Designing a minibinder against a Kutzneria short-chain dehydrogenase/reductase

The target is a short-chain dehydrogenase/reductase (SDR) from Kutzneria sp.

Target sequence: MITMSARTALITGGTSGFGKATAELLHSRGYRVAVTGQRPEGVARARAELPEDVLVLPADARSLAETDKVVSEVGARFGSLTTLFLNAGVSRPMTLATADEAAYDEVFSVNTKGQFFTLAKALPLLTEGASVIVTVGIGATRSLTGNSVTAGSHGAFLGMIPTLALELAPRRIRINAISPGFTDTPMCQRTRTAPAGRTSDRRVDGLPTAGWADNRTPG

Starting binder: MRYLIIEIDDFPKDPDEVFEAFAELLRKLTPESFAEFVERVAELTEEEQEELRRRIERRRRRR

Structure prediction before any mutation:
Amino acid sequence: MITMSARTALITGGTSGFGKATAELLHSRGYRVAVTGQRPEGVARARAELPEDVLVLPADARSLAETDKVVSEVGARFGSLTTLFLNAGVSRPMTLATADEAAYDEVFSVNTKGQFFTLAKALPLLTEGASVIVTVGIGATRSLTGNSVTAGSHGAFLGMIPTLALELAPRRIRINAISPGFTDTPMCQRTRTAPAGRTSDRRVDGLPTAGWADNRTPG
Amino acid sequence: MRYLIIEIDDFPKDPDEVFEAFAELLRKLTPESFAEFVERVAELTEEEQEELRRRIERRRRRR
């Protein structure tokens, strides 16, 4: 038996942004850490920049087969998980007038279905007393032009959380959501402080920036 | 079993907040302070989590 009280973490969307910073911090605290990332360039950069013993695994959060491979590798290398940080997400702006079915499906496939099935597939690895943490985007709690579909995808997962918490309780596994709030970009800063209708600046292209992992990553 | 949905705005600059460490991290939301926030959530005991939940709900009733 190789595990005693080792702390182990899987962080989806952990090759950039807040996810990568979380991987770095947890590793510095003695965790064994695995991260996923979708873009080959991001995965390569993360392997170069993260500590050498951090497990960097390519995965498209839309692919349940790739998620199976991640879980299998984490199980083989770590044996179990004490922390699962479901941080992968995408944002695709659209309005009712510009609705795009493929973008809609991508957003829900990553932010809702992908999150759910990553948890479901990782469940056998979670220890009693494990912690599941989910990033939901700022749009889950705020109105932003073009953000209806992205916000809805996070809201759908938030709707699952009370029931998932009940299901996980017998194993004393906790599930909590974190909404990273204000993203530190010039557009977001101007929107929060400027009077409505007083500027000629366009707001329709002001996407939430990478205050949280991979919200602008293709795919 | 209880759960948390923690929003950054749940921890404003308020000197009477019991969880001062969380409030400090939210004032300087950077990748590093976010990571520390996540670590603290990951390591909460059930008792600490329930206490945090009650305080967040009380504050939301006042917003």

None of these binders was made or assayed, so every structure and outcome here is a computed prediction.

What do E7D, I8L and D9E do together? In the starting binder, E7 ends a strand and rests against target T141, loop residue I8 lies on target P180 and G181, and D9 has no lasting contact.

Result: The mutant ranks better and becomes the parent sequence. D7 only grazes target S179, but L8 contacts I178, S179 and P180 and pairs its backbone with S179. The longer E9 reaches target G181 and F182, hydrogen bonding to the latter's backbone. Extended pairing along the target's strand may explain the gain, though no single substitution can be credited.

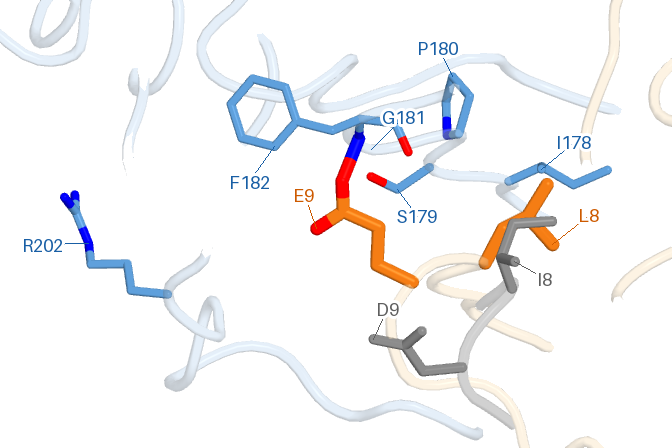
I8L and D9E near target I178 through F182, with old side chains in gray, new ones in orange and target residues in blue. The close-ups each come from a single predicted structure, whose polar contacts are dashed; the discussion ignores those that don't recur across predictions.

How does the binder respond to M1I with V41D? M1 now just brushes target L166. V41, in the binder's second helix, sits against target I133 and forms a backbone hydrogen bond to R174.

Result: It ranks far worse, with no reliable binding pose. A carboxylate beside hydrophobic I133 is the likelier cause, since burying an unpaired charge is costly, but M1I could contribute.

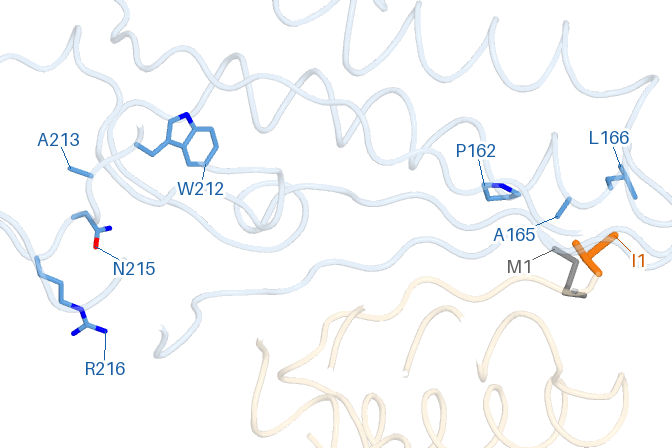
M1I with target P162, A165 and L166.

What about D16G with V41L? Loop residue D16 has no regular target partner, while V41 leans on target I133.

Result: The pair is predicted to be tolerated, without a gain, so the parent sequence stays. L41 preserves the I133 contact and the backbone bond, presumably because it is still aliphatic. Binder L8 and F37 lose touch with target I178, as does E39 with target L25.

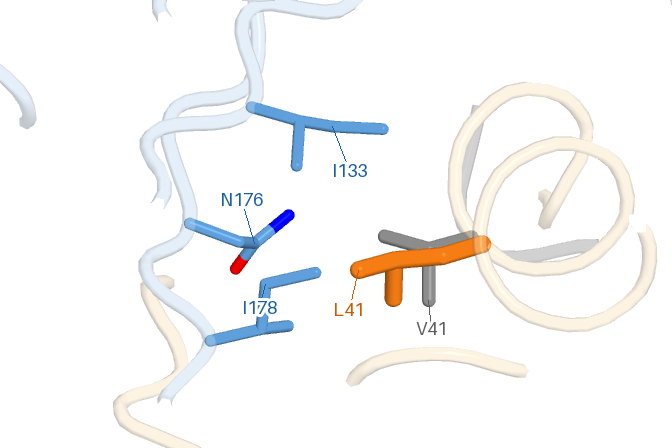
V41L with target I133, N176 and I178.

What happens with E20R, E39R and V41L? E20, in the first helix, makes no persistent contact. E39 lies across target L25, L26 and R29, forming a salt bridge with R29, and V41 meets target I133.

Result: The ranking holds about level, and nothing is carried forward. R39 keeps those neighbors despite bringing its positive charge near target R29, and L41 stays on I133. The packing of a long side chain at 39 may matter more than its charge.

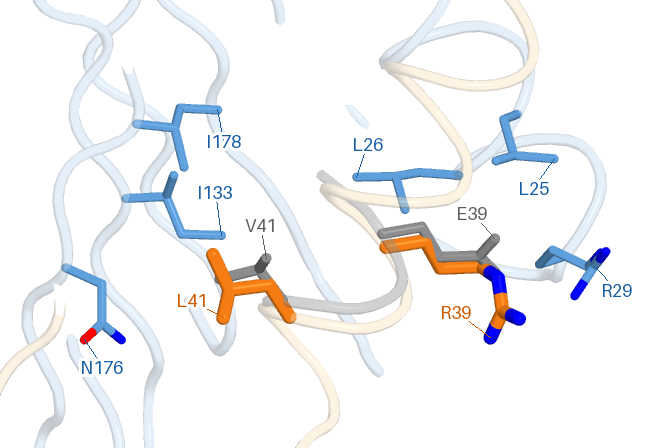
E39R and V41L with target L25, L26, R29 and I133.

What is the effect of A35E alone? This second-helix alanine faces A21, T22 and L25 on a target helix.

Result: The substitution is predicted to be severely damaging, and the binder can no longer be placed with confidence. Alanine lets helices approach closely, so glutamate probably brings too much bulk and charge to a tight, largely nonpolar spot.

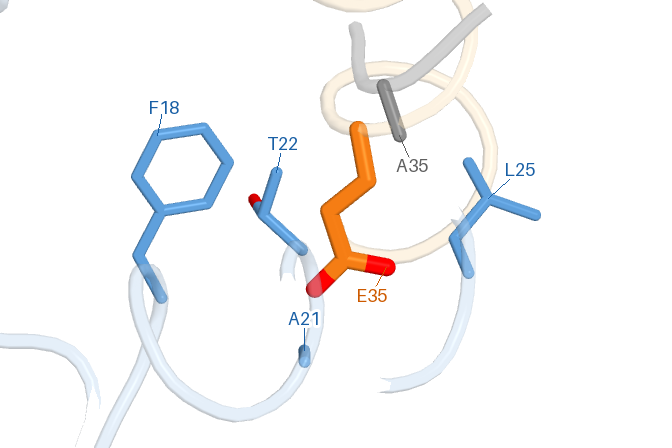
A35E with target F18, A21, T22 and L25.

How do Y3D, D10N and E39D fare? Y3, just before the binder's strand, covers target I161, P162 and A165. D10 has no stable partner, and E39 spans target L25, L26 and R29.

Result: This mutant is a poorer predicted binder. D3 no longer reaches A165. D39 retains the salt bridge and the L26 contact but loses its packing against L25 and R29, and binder E46 loses a salt bridge to target R172. Both new aspartates cover less nonpolar surface, a plausible shared cause.

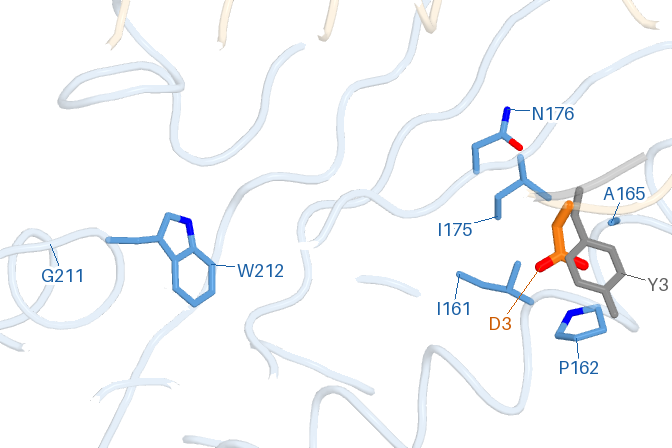
Y3D with target I161, P162 and A165.

What follows from D7E with E43I? D7 skims target S179. E43, at the end of the second helix, forms a salt bridge with target R7 and both hydrogen bonds to and rests on target Y31.

Result: The combination ranks worse. The restored E7 gains a hydrogen bond to target T141 and a salt bridge to R142, but I43 hardly reaches target Y31 and R174. Isoleucine cannot replace the glutamate's polar bonds, and that loss may outweigh the gains at position 7.

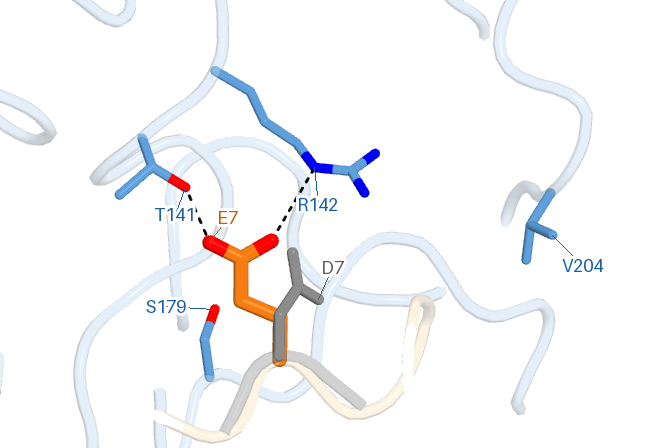
D7E with target T141, R142 and S179.

What does V41L do on its own? The valine's partners are target I133 and R174.

Result: The ranking is essentially unchanged, and the parent sequence stands. L41 keeps both partners. Binder L8 and F37 again lose target I178, while E46 gains contact with target R174. The site seems to accept either aliphatic residue.

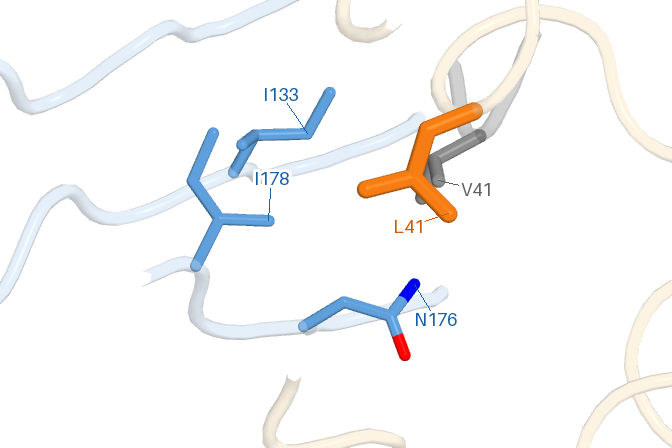
V41L with target I133, N176 and I178.

And E39R on its own? The glutamate touches target L25 and L26 and pairs with the charge of R29.

Result: The charge reversal is predicted to be tolerated, but brings no gain and is not kept. R39 lies against the same residues, and binder V41 picks up target N176. The salt bridge therefore looks dispensable, at least when a long side chain preserves the packing.

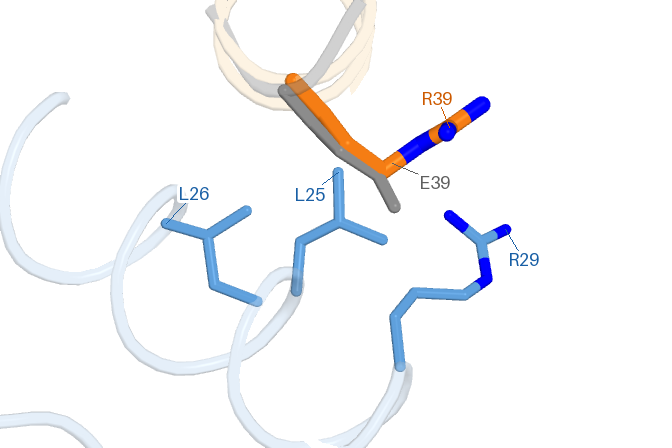
E39R with target L25, L26 and R29.

What comes of L8R with L29H? L8 lies along target I178, S179 and P180, and binder L29, in the loop before the second helix, touches target T183.

Result: The mutant ranks worse, and its pose shifts. R8 keeps the S179 backbone pairing and bonds to the backbone of target F182, while binder E9 loses that bond and its G181 contact. H29 meets target F18, P180, T183 and L207. Putting polar residues on this fairly hydrophobic surface may cost more than the new contacts repay.

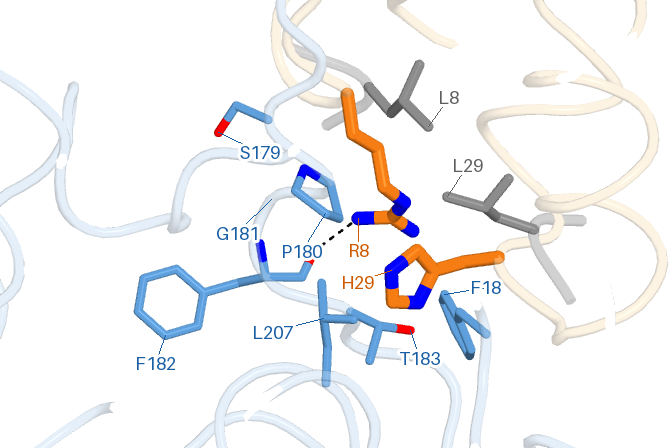
L8R and L29H with target F18, P180, F182 and T183.

How does P15D combine with E39R and V41L? Loop residue P15 has no consistent target contact, E39 lies on target L25, L26 and R29, and V41 on target I133.

Result: Together they give a better predicted binder, and all three enter the parent sequence. R39 and L41 sit as they did in earlier mutants, and D15 finds no partner. Since those two were neutral separately and alongside E20R, P15D may make the difference, perhaps through the binder's own fold. It was not tried alone, and the contacts do not explain the gain.

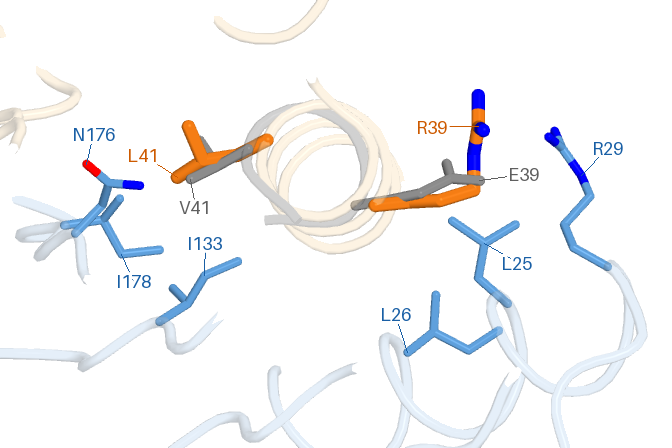
E39R and V41L with target L25, L26, R29 and I133.

What does I56L change? I56 belongs to the third helix and has no lasting contact with the target.

Result: The substitution is predicted to be advantageous and is kept. L56 does not engage the target either. Leucine favors helices more than the beta-branched isoleucine does, so a steadier helix is one possible reason.

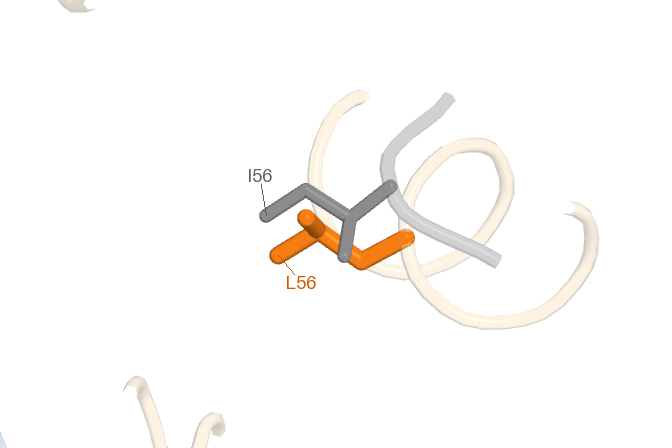
I56L, with no target residue near enough to show.

What about E9D, F19A and R39F together? E9 now forms a salt bridge with target R142 besides contacting G181 and F182. F19, in the first helix, has no regular target partner, and R39 lies across target L25, L26 and R29.

Result: Predicted binding is poorer. The shorter D9 keeps G181 and the backbone bond to F182 but loses the salt bridge and the F182 packing. F39 trades target L25 for Y31, and A19 remains unengaged. Lost reach at position 9 is a reasonable suspect, though the other substitutions may share the blame.

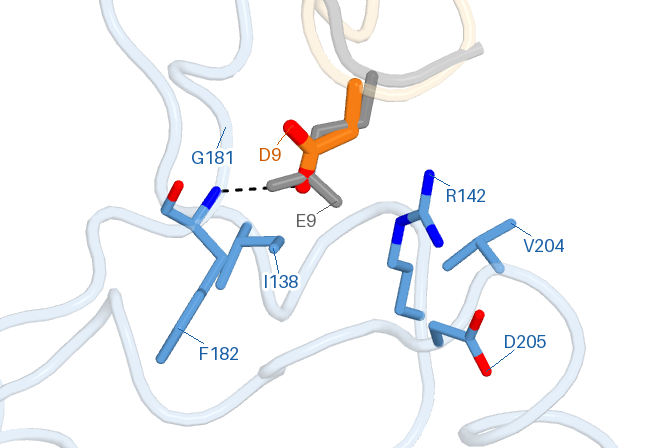
E9D with target R142, G181 and F182.

How do R55A and R59H affect the ranking? Both arginines sit in the third helix, without stable target contacts.

Result: The mutant ranks better and takes over as the parent sequence. Neither new residue makes a lasting contact, so the interface offers no explanation. Thinning the positive charge of this arginine-rich tail might reduce repulsion within the helix.

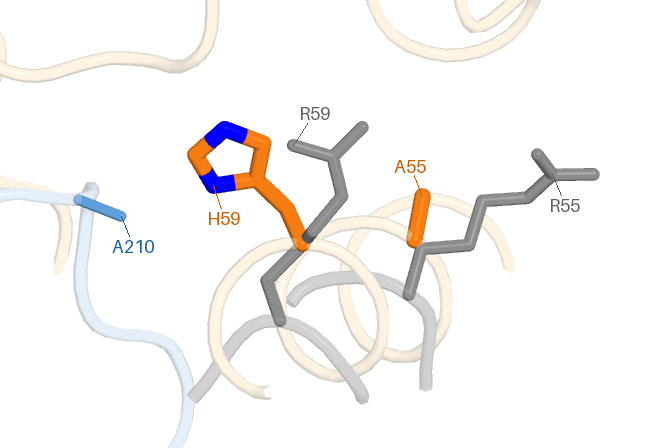
R55A and R59H with target A210.

What happens with D16G, F19G and A21I? These binder residues lie in or just before the first helix, and none consistently touches the target.

Result: The mutant ranks about the same and is not adopted. The new residues stay unengaged, but the pose moves. Binder I6 gains target I178, while E9, L29 and E46 lose packing on target F182, P180 and R172, respectively. This region may influence how the binder sits without gripping the target itself.

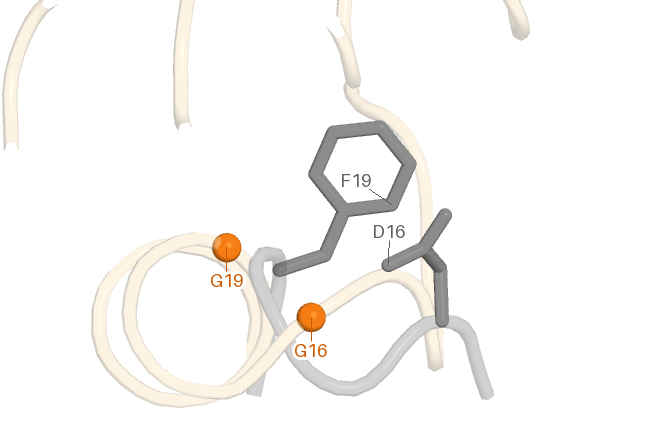
D16G and F19G, with the old binder overlaid on the new pose and no target residue near enough to show.

What about E17P with F19G and A21I? All three positions are in the binder's first helix and lack persistent target contacts.

Result: These too are predicted to be tolerated, and the parent sequence is retained. The pose shifts, binder E46 loses its packing on target R172, and the new residues find no partners. Proline and glycine often weaken helices, so the ranking seems fairly insensitive to this stretch.

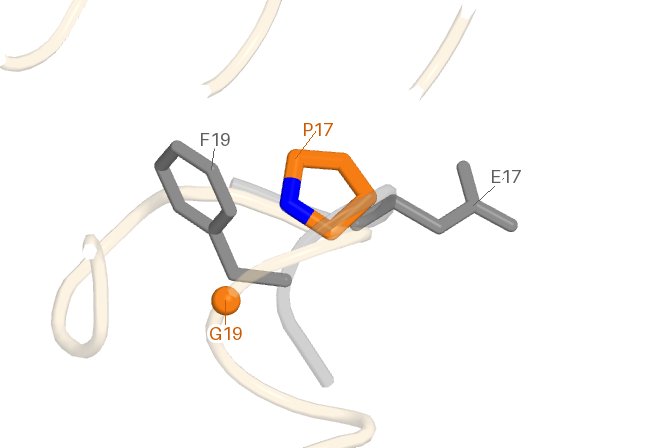
E17P and F19G, with no target residue near enough to show.

The best design carries E7D, I8L, D9E, P15D, E39R, V41L, R55A, I56L and R59H. It ranks far better than the start and has a confidently predicted interface.

Final binder: MRYLIIDLEDFPKDDDEVFEAFAELLRKLTPESFAEFVRRLAELTEEEQEELRRALERHRRRR

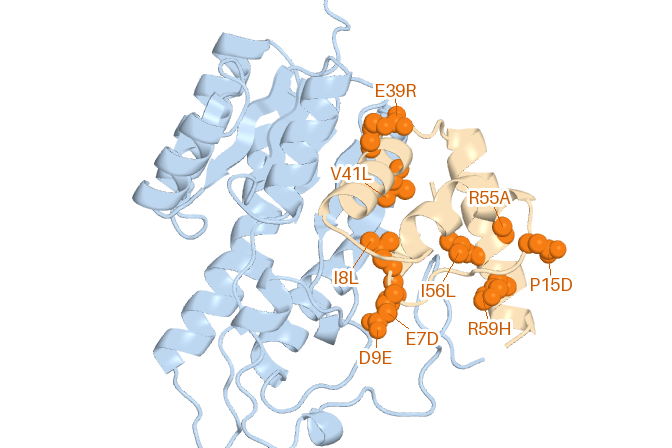
The final complex, with the target in pale blue, the binder in pale orange and side chains that differ from the start as orange spheres.

The predictions favor a binder whose backbone, at positions 4, 6 and 8, pairs with the target strand from N176 to S179. Beside it, aromatic Y3 and aliphatic I5 cover the target helix bearing L158, I161, P162 and A165. The favored design has leucine at 8, a glutamate at 9 long enough to reach target F182, and an aspartate at 7 that in the final model bonds to target T141 and R142.

The second helix and its preceding loop supply the other main surface. Binder L29, P31, F34 and V38 cover a largely hydrophobic patch around target F18, T22, F85 and P180. The predictions favor small alanine at 35, valine or leucine at 41, and a long, flexible side chain of either charge at 39. Polar residues finish the edge: binder E36, E43 and E46 pair with target R29, R7 and R172, respectively, and Q49 bonds to target R174 and N176.

The clearest thing to avoid is a large, charged residue at 35. Mutants with several substitutions also argue, less directly, against aspartate at 3 or 41, polar residues at 8 and 29, shorter acids at 9 and 39, and losing the glutamate at 43. Away from the interface, the predictions favor leucine at 56 and a less positively charged tail, possibly because they support the binder's own fold.